User: The target is CRISPR system CASCADE complex protein CasB, from Bacillota.

Target sequence: MSSSQTRANLAGIRNSINKPLSNAEEVWPILFESLPEEFLSKDGSLTAEENAILLTLQLYAIHQQGSSISVLMDENEDNWKNLGYSLNSLRKGDDSLAIDRRFNTMITSSTFDELSHHLRQLIKLLKAKSDVKINYGKLAKDLYGFIRGNKENVRISWAQRYYSYNKKENKEGENTNEK

Starting binder sequence: MLRELYRYLKASGKFSREEIFELIVIAAIVLLDPSAPIPSPSPPLREFREFLEAARGNPEKLRELARAR

Predicted starting complex, target first:
């Protein structure tokens, strides 16, 4: 597949943002033609799988736009580098308190639509200010868990990495207190 | 194509539903964007990389790999 076709596919995914799926034909081949039937709705509403996949693809398309380096994390030893780990990279700038407020607003979202809105805004900021990659598979699994009712564990796991000193890096360099 | 990967992963008996979901999403991204690296998934699965590399270059090869299982 050529790079121009990839850009067109990603643009089509970005164009689905803020549209009802009935008006977002560009994503239908990805969701409905390719996905396992077990992930697809039988009644015309989106499944948890479809919602999590669509949002994940939208975030990827936003993040990857205009970059010559892939934003997909390829190191995935023990899957601890979640979304919070990636967003921690924004805390090193001049305005870390404002970033913390945005993060806290995102993780305390009451609905998936609210979460989706805040998350897209944070990804745009991450794209502009950081070279960090995202484990998009883990992100999709976390979003799936959020929809399926595991919201509290997802919120806590993201916050633990967001507010930590990158525990894995500290262990590689020296023994530090992990509490 | 992702259906064939799903059936392959499910038939193997090695992966939970959440692990299969994660692998399907990674596959969707790397098929959508050929420039993306194929990451090492959490559970080690060497066939996963071969499966996706074949899928990028030759859909018929993908069916052969899925059928071999």
């Amino acid at each position: 597949m050529s790079s121009s076709q990839t850009r067109a596919n990603l643009a089509g995914i970005r164009n689905s943002i803020n549209k009802p799926l009935s008006n977002a034909e560009e994503v239908w081949p990805i969701l409905f033609e390719s996905l396992p039937e077990e992930f697809l709705s039988k009644d015309g509403s989106l499944t948890a799988e479809e919602n999590a996949i669509l949002l994940t693809l939208q975030l990827y398309a936003i993040h990857q736009q205009g970059s010559s380096i892939s934003v997909l994390m390829d190191e995935n030893e023990d899957n601890w580098k979640n979304l919070g780990y990636s967003l921690n990279s924004l805390r090193k700038g001049d305005d870390s308190l404002a970033i913390d407020r945005r993060f806290n607003t995102m993780i305390t979202s009451s609905t998936f639509d609210e979460l989706s809105h805040h998350l897209r805004q944070l990804i745009k900021l991450l794209k502009a200010k950081s070279d960090v990659k995202i484990n998009y598979g883990k992100l999709a699994k976390d979003l799936y868990g959020f929809i399926r009712g595991n919201k509290e564990n997802v919120r806590i796991s993201w916050a633990q990495r967001y507010y930590s000193y990158n525990k894995k890096e500290n262990k590689e360099g020296e023994n530090t207190n992990e509490k | 194509m992702l259906r064939e990967l799903y059936r392959y992963l499910k038939a193997s008996g090695k992966f939970s539903r959440e692990e299969i979901f994660e692998l399907i999403v990674i596959a969707a991204i790397v098929l959508l964007d050929p420039s993306a690296p194929i990451p090492s998934p959490s559970p080690p699965l060497r066939e996963f990389r071969e499966f996706l590399e074949a899928a990028r270059g030759n859909p018929e090869k993908l069916r052969e790999l899925a059928r071999a299982r």

Model: All structures and effects of mutations described here are inferred from computer predictions, not measured.

User: Evaluate binder mutations Y6W and E22H: is the mutant predicted to be a better binder, a worse binder, or equivalent?

Model: A worse binder, as predicted. In the first helix, W6 keeps the tyrosine's contacts with target P36, E38 and F39 and adds a hydrogen bond to E38. In the second, H22 hydrogen-bonds to target E75 but gives up the glutamate's bonds to target N79 and K141. Losing the salt bridge to that lysine may be the cost.

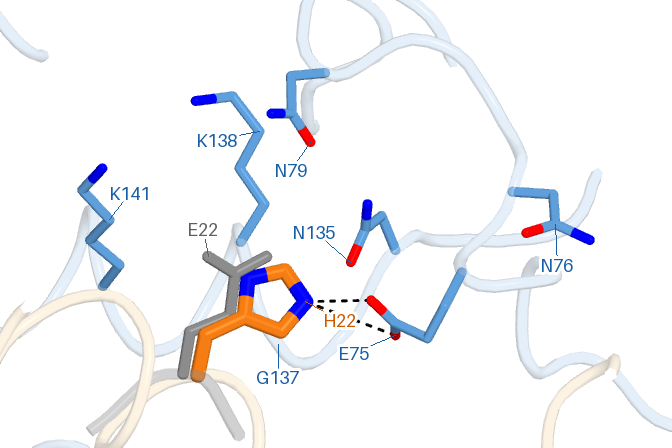
E22H near target E75, N79 and K141, with the old side chain gray, the new one orange and target residues blue. Each close-up shows one of several predicted models, with close polar atoms joined by dashes; the description keeps to bonds found in a majority of the models.

User: Which direction does predicted affinity move with E18Y and P37Q?

Model: Downward. Y18 adds target Y144 to its contact with K141, while Q37 trades proline's contacts with target S70 and D74 for a backbone hydrogen bond to S70. Removing proline may loosen this binder loop, and binder E22 now lies near the like-charged target E75.

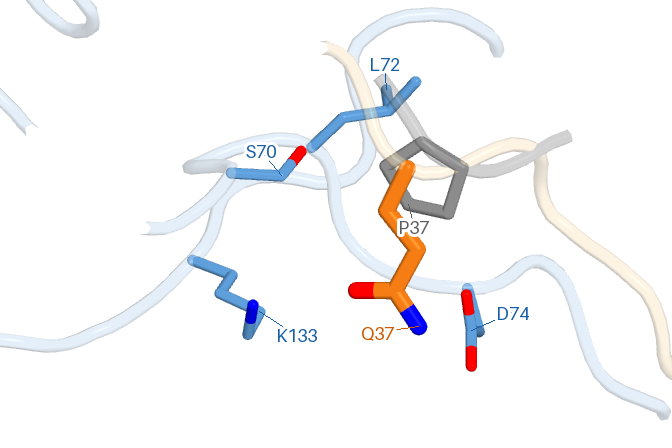
P37Q beside target S70, L72 and D74.

User: Is modelled binding preserved, improved, or reduced following V30F and L32V?

Model: Improved, making this the best design so far. V32 keeps leucine's hydrophobic contacts with target I13 and I30, drops L10, and gains a backbone hydrogen bond to target N9. V30 only grazed target L72, and F30 has no lasting contact. The shorter valine may let the helix end settle closer, though neither mutation is tested alone.

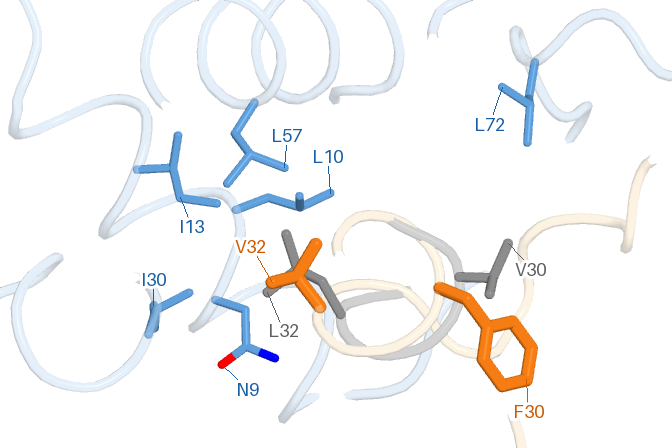
L32V and V30F with target N9, I13, I30 and L72.

User: Do F21Q and P34W make this a weaker binder in the predictions?

Model: Yes, a weaker predicted binder. F21 nestles among target F39, E49, A52, I53, A140, K141 and Y144, whereas Q21 retains only E49 and Y144. W34 reaches target M1, where proline merely brushed T6. Polar glutamine probably fills the largely hydrophobic pocket poorly.

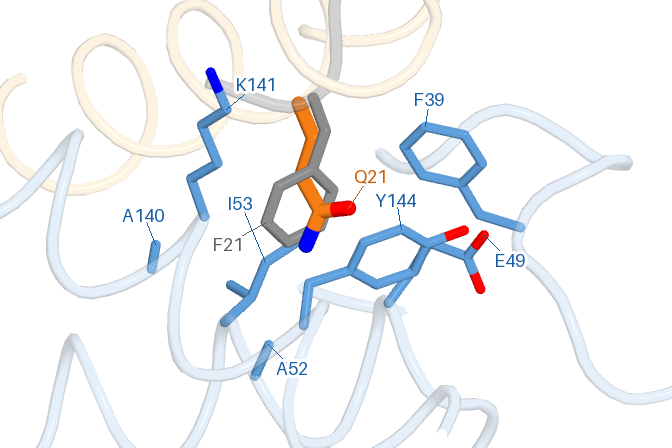
F21Q among target F39, I53, A140 and Y144.

User: Evaluate M1S and I26L: better, worse, or equivalent predicted binding?

Model: Worse predicted binding. Binder position 1 stays off the target, and L26 rests against target G137 just as isoleucine did. Small shifts occur elsewhere, but the contacts don't explain the decline.

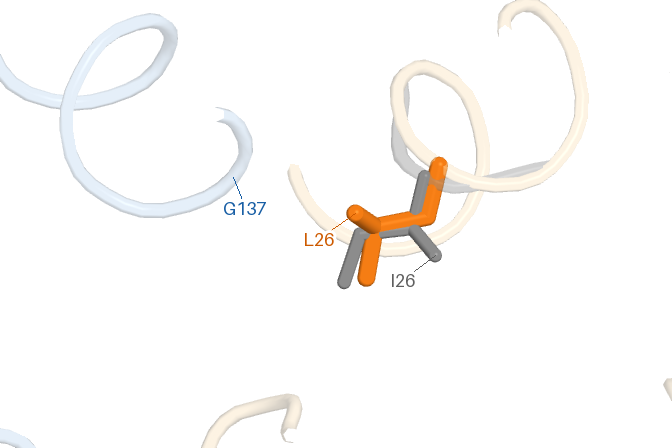
I26L next to target G137.

User: Where does computed affinity move with R17Y and R56A?

Model: It stays about level, so the best design so far stands. R17 forms a salt bridge with target E49 and a hydrogen bond to Y144, but sits near the positive target R148. Y17 hydrogen-bonds to E49 and touches target F39, so relief from repulsion may offset the lost salt bridge. Binder position 56 makes no contact either way.

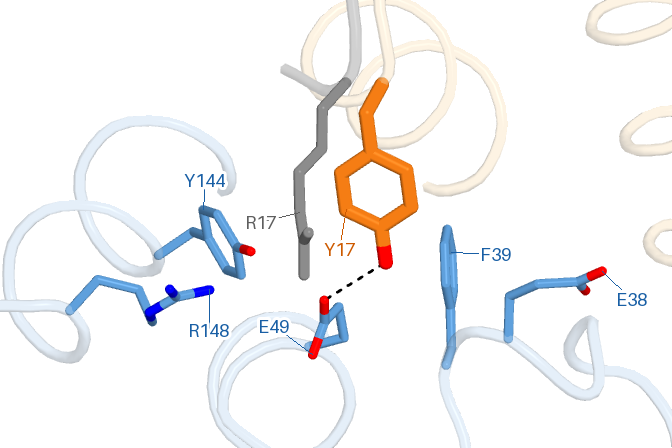
R17Y with target F39, E49, Y144 and R148.

User: Is predicted binding preserved, improved, or reduced following L23V and P41T?

Model: Improved, and this becomes the best design so far. Binder position 23 stays clear of the target. In the loop, P41 only skimmed target N76, while T41 lies against both E75 and N76. A small polar side chain plausibly suits this polar edge, although L23V could contribute indirectly.

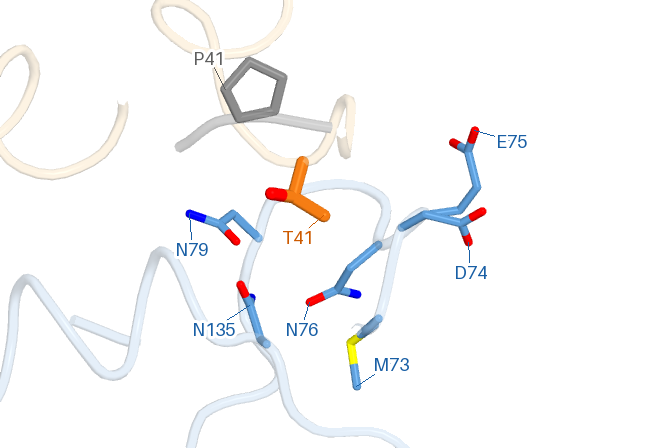
P41T near target E75 and N76, with the old binder laid onto the new pose.

User: Might V25K and R69F weaken the modelled binding?

Model: Yes, it is predicted to be far weaker. V25, in the second helix, fits against target I53, T56 and A140, but K25 keeps only A140. At the binder's tail, F69 loses arginine's contact with target E33. A long, charged side chain in a hydrophobic spot is the likelier culprit.

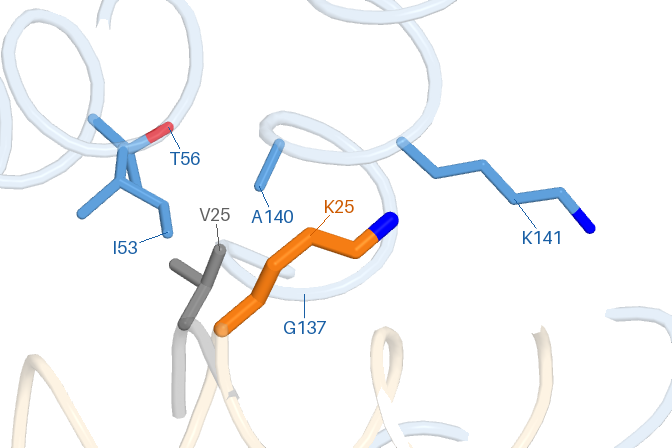
V25K facing target I53, T56 and A140.

User: Evaluate Y6S and I26M: is a better, worse, or equivalent binder expected?

Model: A worse one is expected. S6 touches target P36 and hydrogen-bonds to E38, but cannot reach F39 as tyrosine did. M26 adds target L72 to G137, while binder P37 and P39 lose loop contacts. The missing ring or the shifted loop could be responsible.

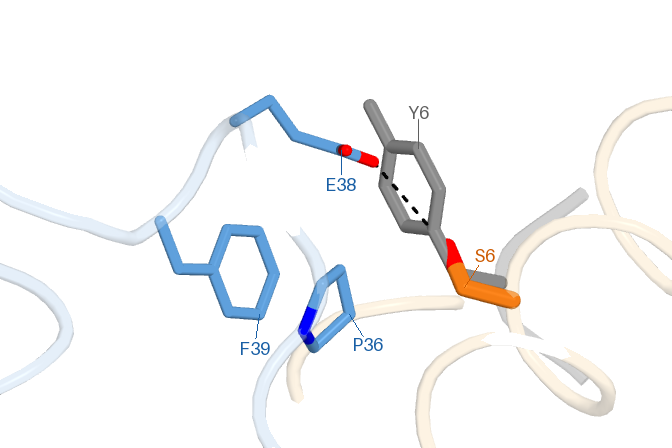
Y6S beside target P36, E38 and F39.

User: Which way does predicted affinity go with S40T and A66L?

Model: Upward, giving a new best design so far. The contacts don't explain why: S40 hydrogen-bonds to target E75 and the backbone of D74, whereas T40 hardly reaches D74. Position 66, in the binder's last helix, has no lasting target contact before or after.

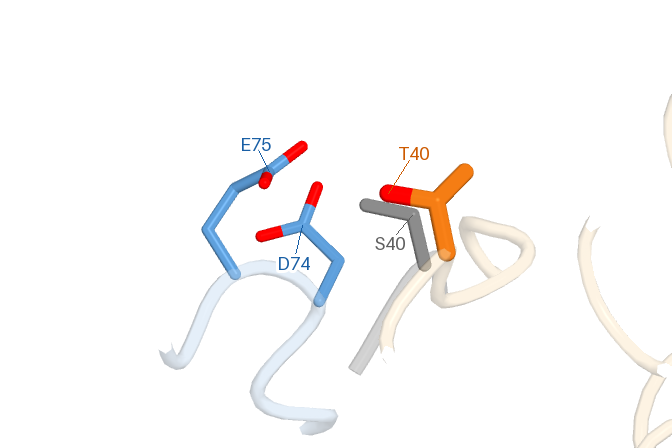
S40T near target D74 and E75.

User: Is computed binding preserved, improved, or reduced following R7E and N58D?

Model: Roughly preserved, and neither mutation is kept. Neither binder position engages the target before or after, which may be why the extra negative charge is tolerated.

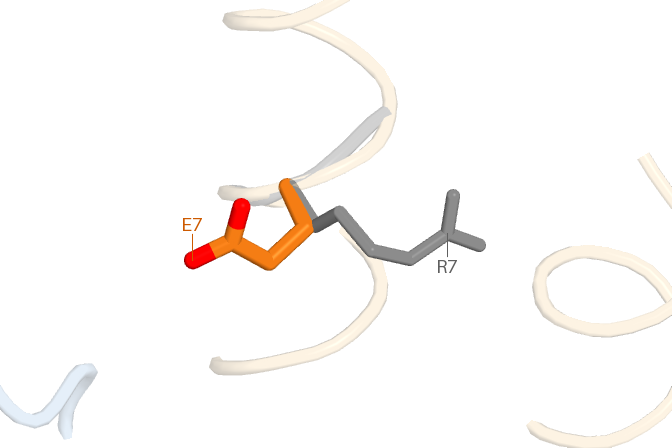
R7E, with no target residue close enough to be drawn.

User: I wonder whether R3L and V32T make this a weaker predicted binder.

Model: Yes, weaker in the predictions. R3 hydrogen-bonds to the backbone of target F32, E33 and L35, which leucine's side chain cannot do, and L3 just touches target P36. T32 keeps the backbone bond to target N9 and the contact with I13, but loses I30. Lost hydrogen bonds and added polarity at a hydrophobic patch could both matter.

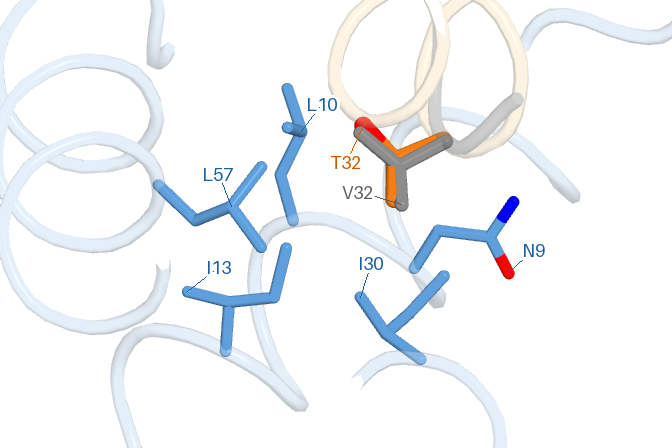
V32T with target N9, I13 and I30.

User: Evaluate R17H and P39Y: better, worse, or equivalent as modelled?

Model: Worse modelled binding. H17 replaces the salt bridge to target E49 with a hydrogen bond and touches F39, much as the tolerated tyrosine did. That casts suspicion on P39Y, which adds target M73 and E75 to L72 and D74 but removes a proline that may shape the loop.

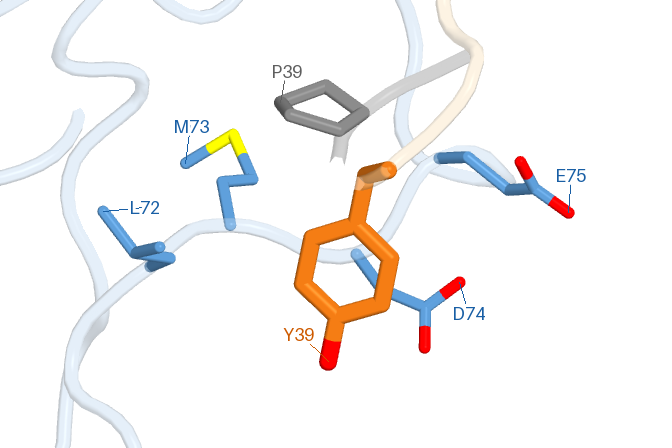
P39Y along target L72, M73, D74 and E75.

User: In which direction is affinity expected to move with I24W and D33M?

Model: Sharply downward, by prediction. I24 leans on target F39, while bulky W24 lies against S34, L35 and P36 instead. M33 touches target Y60 and Q64, losing aspartate's hydrogen bond to Y60 and contact with T6. Binder V32 also loses target N9, I13 and I30, suggesting that the helix end is displaced.

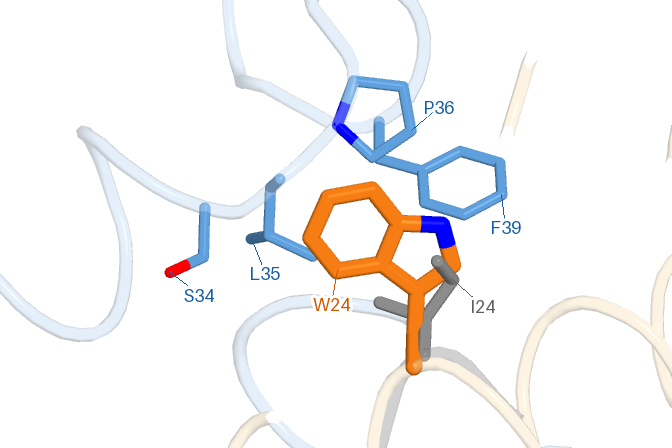
I24W near target S34, L35, P36 and F39.

User: Is predicted binding preserved, improved, or reduced following Y6V and D33Q?

Model: Greatly reduced. V6 keeps target P36 but loses E38 and F39, and binder R3 loses its bonds to the backbone of target F32 and E33. Q33 retains aspartate's contact with target T6 and hydrogen bond to Y60. A loosened first helix seems plausible, though losing the charge at binder position 33 may also count.

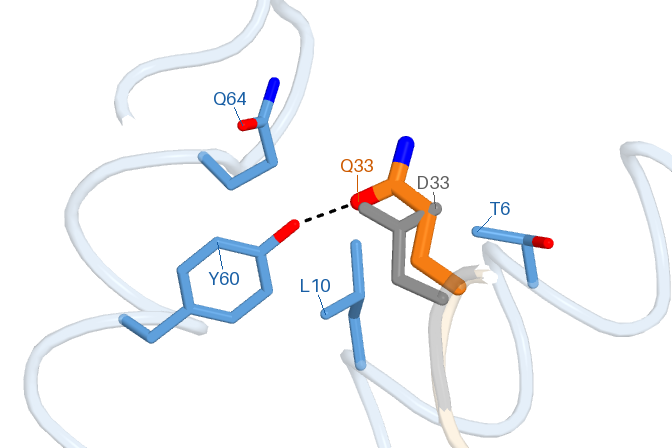
D33Q with target T6, Y60 and Q64.

User: Would P34N and R49I weaken binding, according to the predictions?

Model: Yes, predicted binding is much weaker. P34 touches target M1, whereas N34 only brushes S2 and T6. Binder position 49 is off the interface in both forms. Binder I26 loses target G137 and binder P39 loses D74, but these changes hardly explain so large a drop.

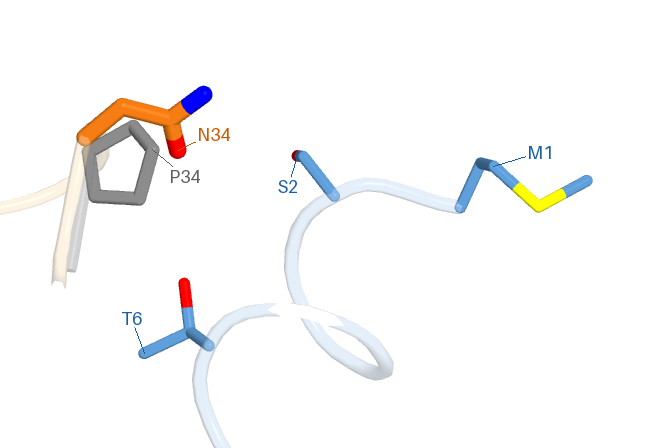
P34N near target M1, S2 and T6.

User: Evaluate E18D and P34A: a better, worse, or equivalent predicted binder?

Model: About equivalent in the predictions, so neither is kept. E18 only grazes target K141, while D18 forms a salt bridge with target R148. A34 loses target M1 and scarcely reaches T6. Either the effects cancel or both are small, and proline does not appear essential here.

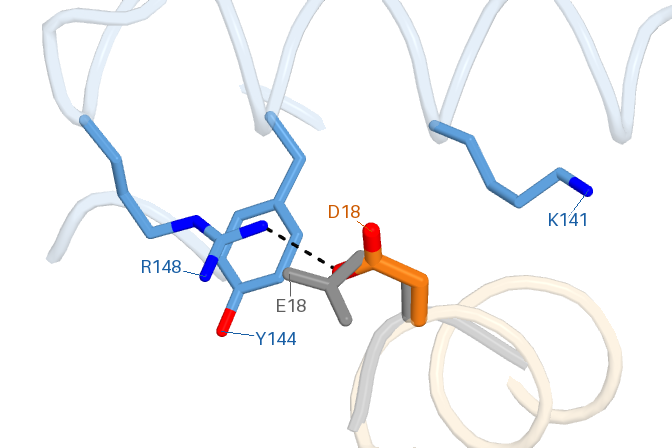
E18D with target K141, Y144 and R148.

User: Which design is best overall, and what does this target want from a binder?

Model: The best carries L23V, V30F, L32V, S40T, P41T and A66L. It is predicted to bind far better than the starting design, with a confidently modelled interface.

Final binder sequence: MLRELYRYLKASGKFSREEIFEVIVIAAIFLVDPSAPIPTTSPPLREFREFLEAARGNPEKLRELLRAR

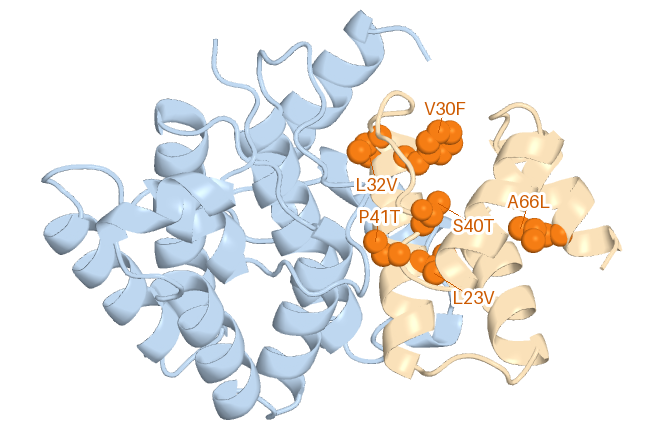
The final complex, with the target pale blue, the binder pale orange and side chains that differ from the start as orange spheres.

Because the mutations come in pairs, individual preferences remain inferences. The predictions favor a hydrophobic face on the binder's second helix: aromatic F21 among target F39, I53, A140 and Y144, and compact I24, V25 and V32 against target F39, I53 and I13/I30, respectively. Binder I26 and I29 extend this face to target G137, Y60 and Y136.

Around it, they favor binder R3 bonding to the target backbone, Y6 covering target P36 and F39, E22 pairing with target K141, and D33 bonding to target Y60. Along the target stretch from S70 to N76, they favor binder prolines at 37 and 39 and threonines at 40 and 41.

They disfavor polar or charged side chains on the hydrophobic face, bulk at binder position 24, and small replacements for Y6. Extra contacts alone are no guide, since several mutants gain them and still lose predicted affinity.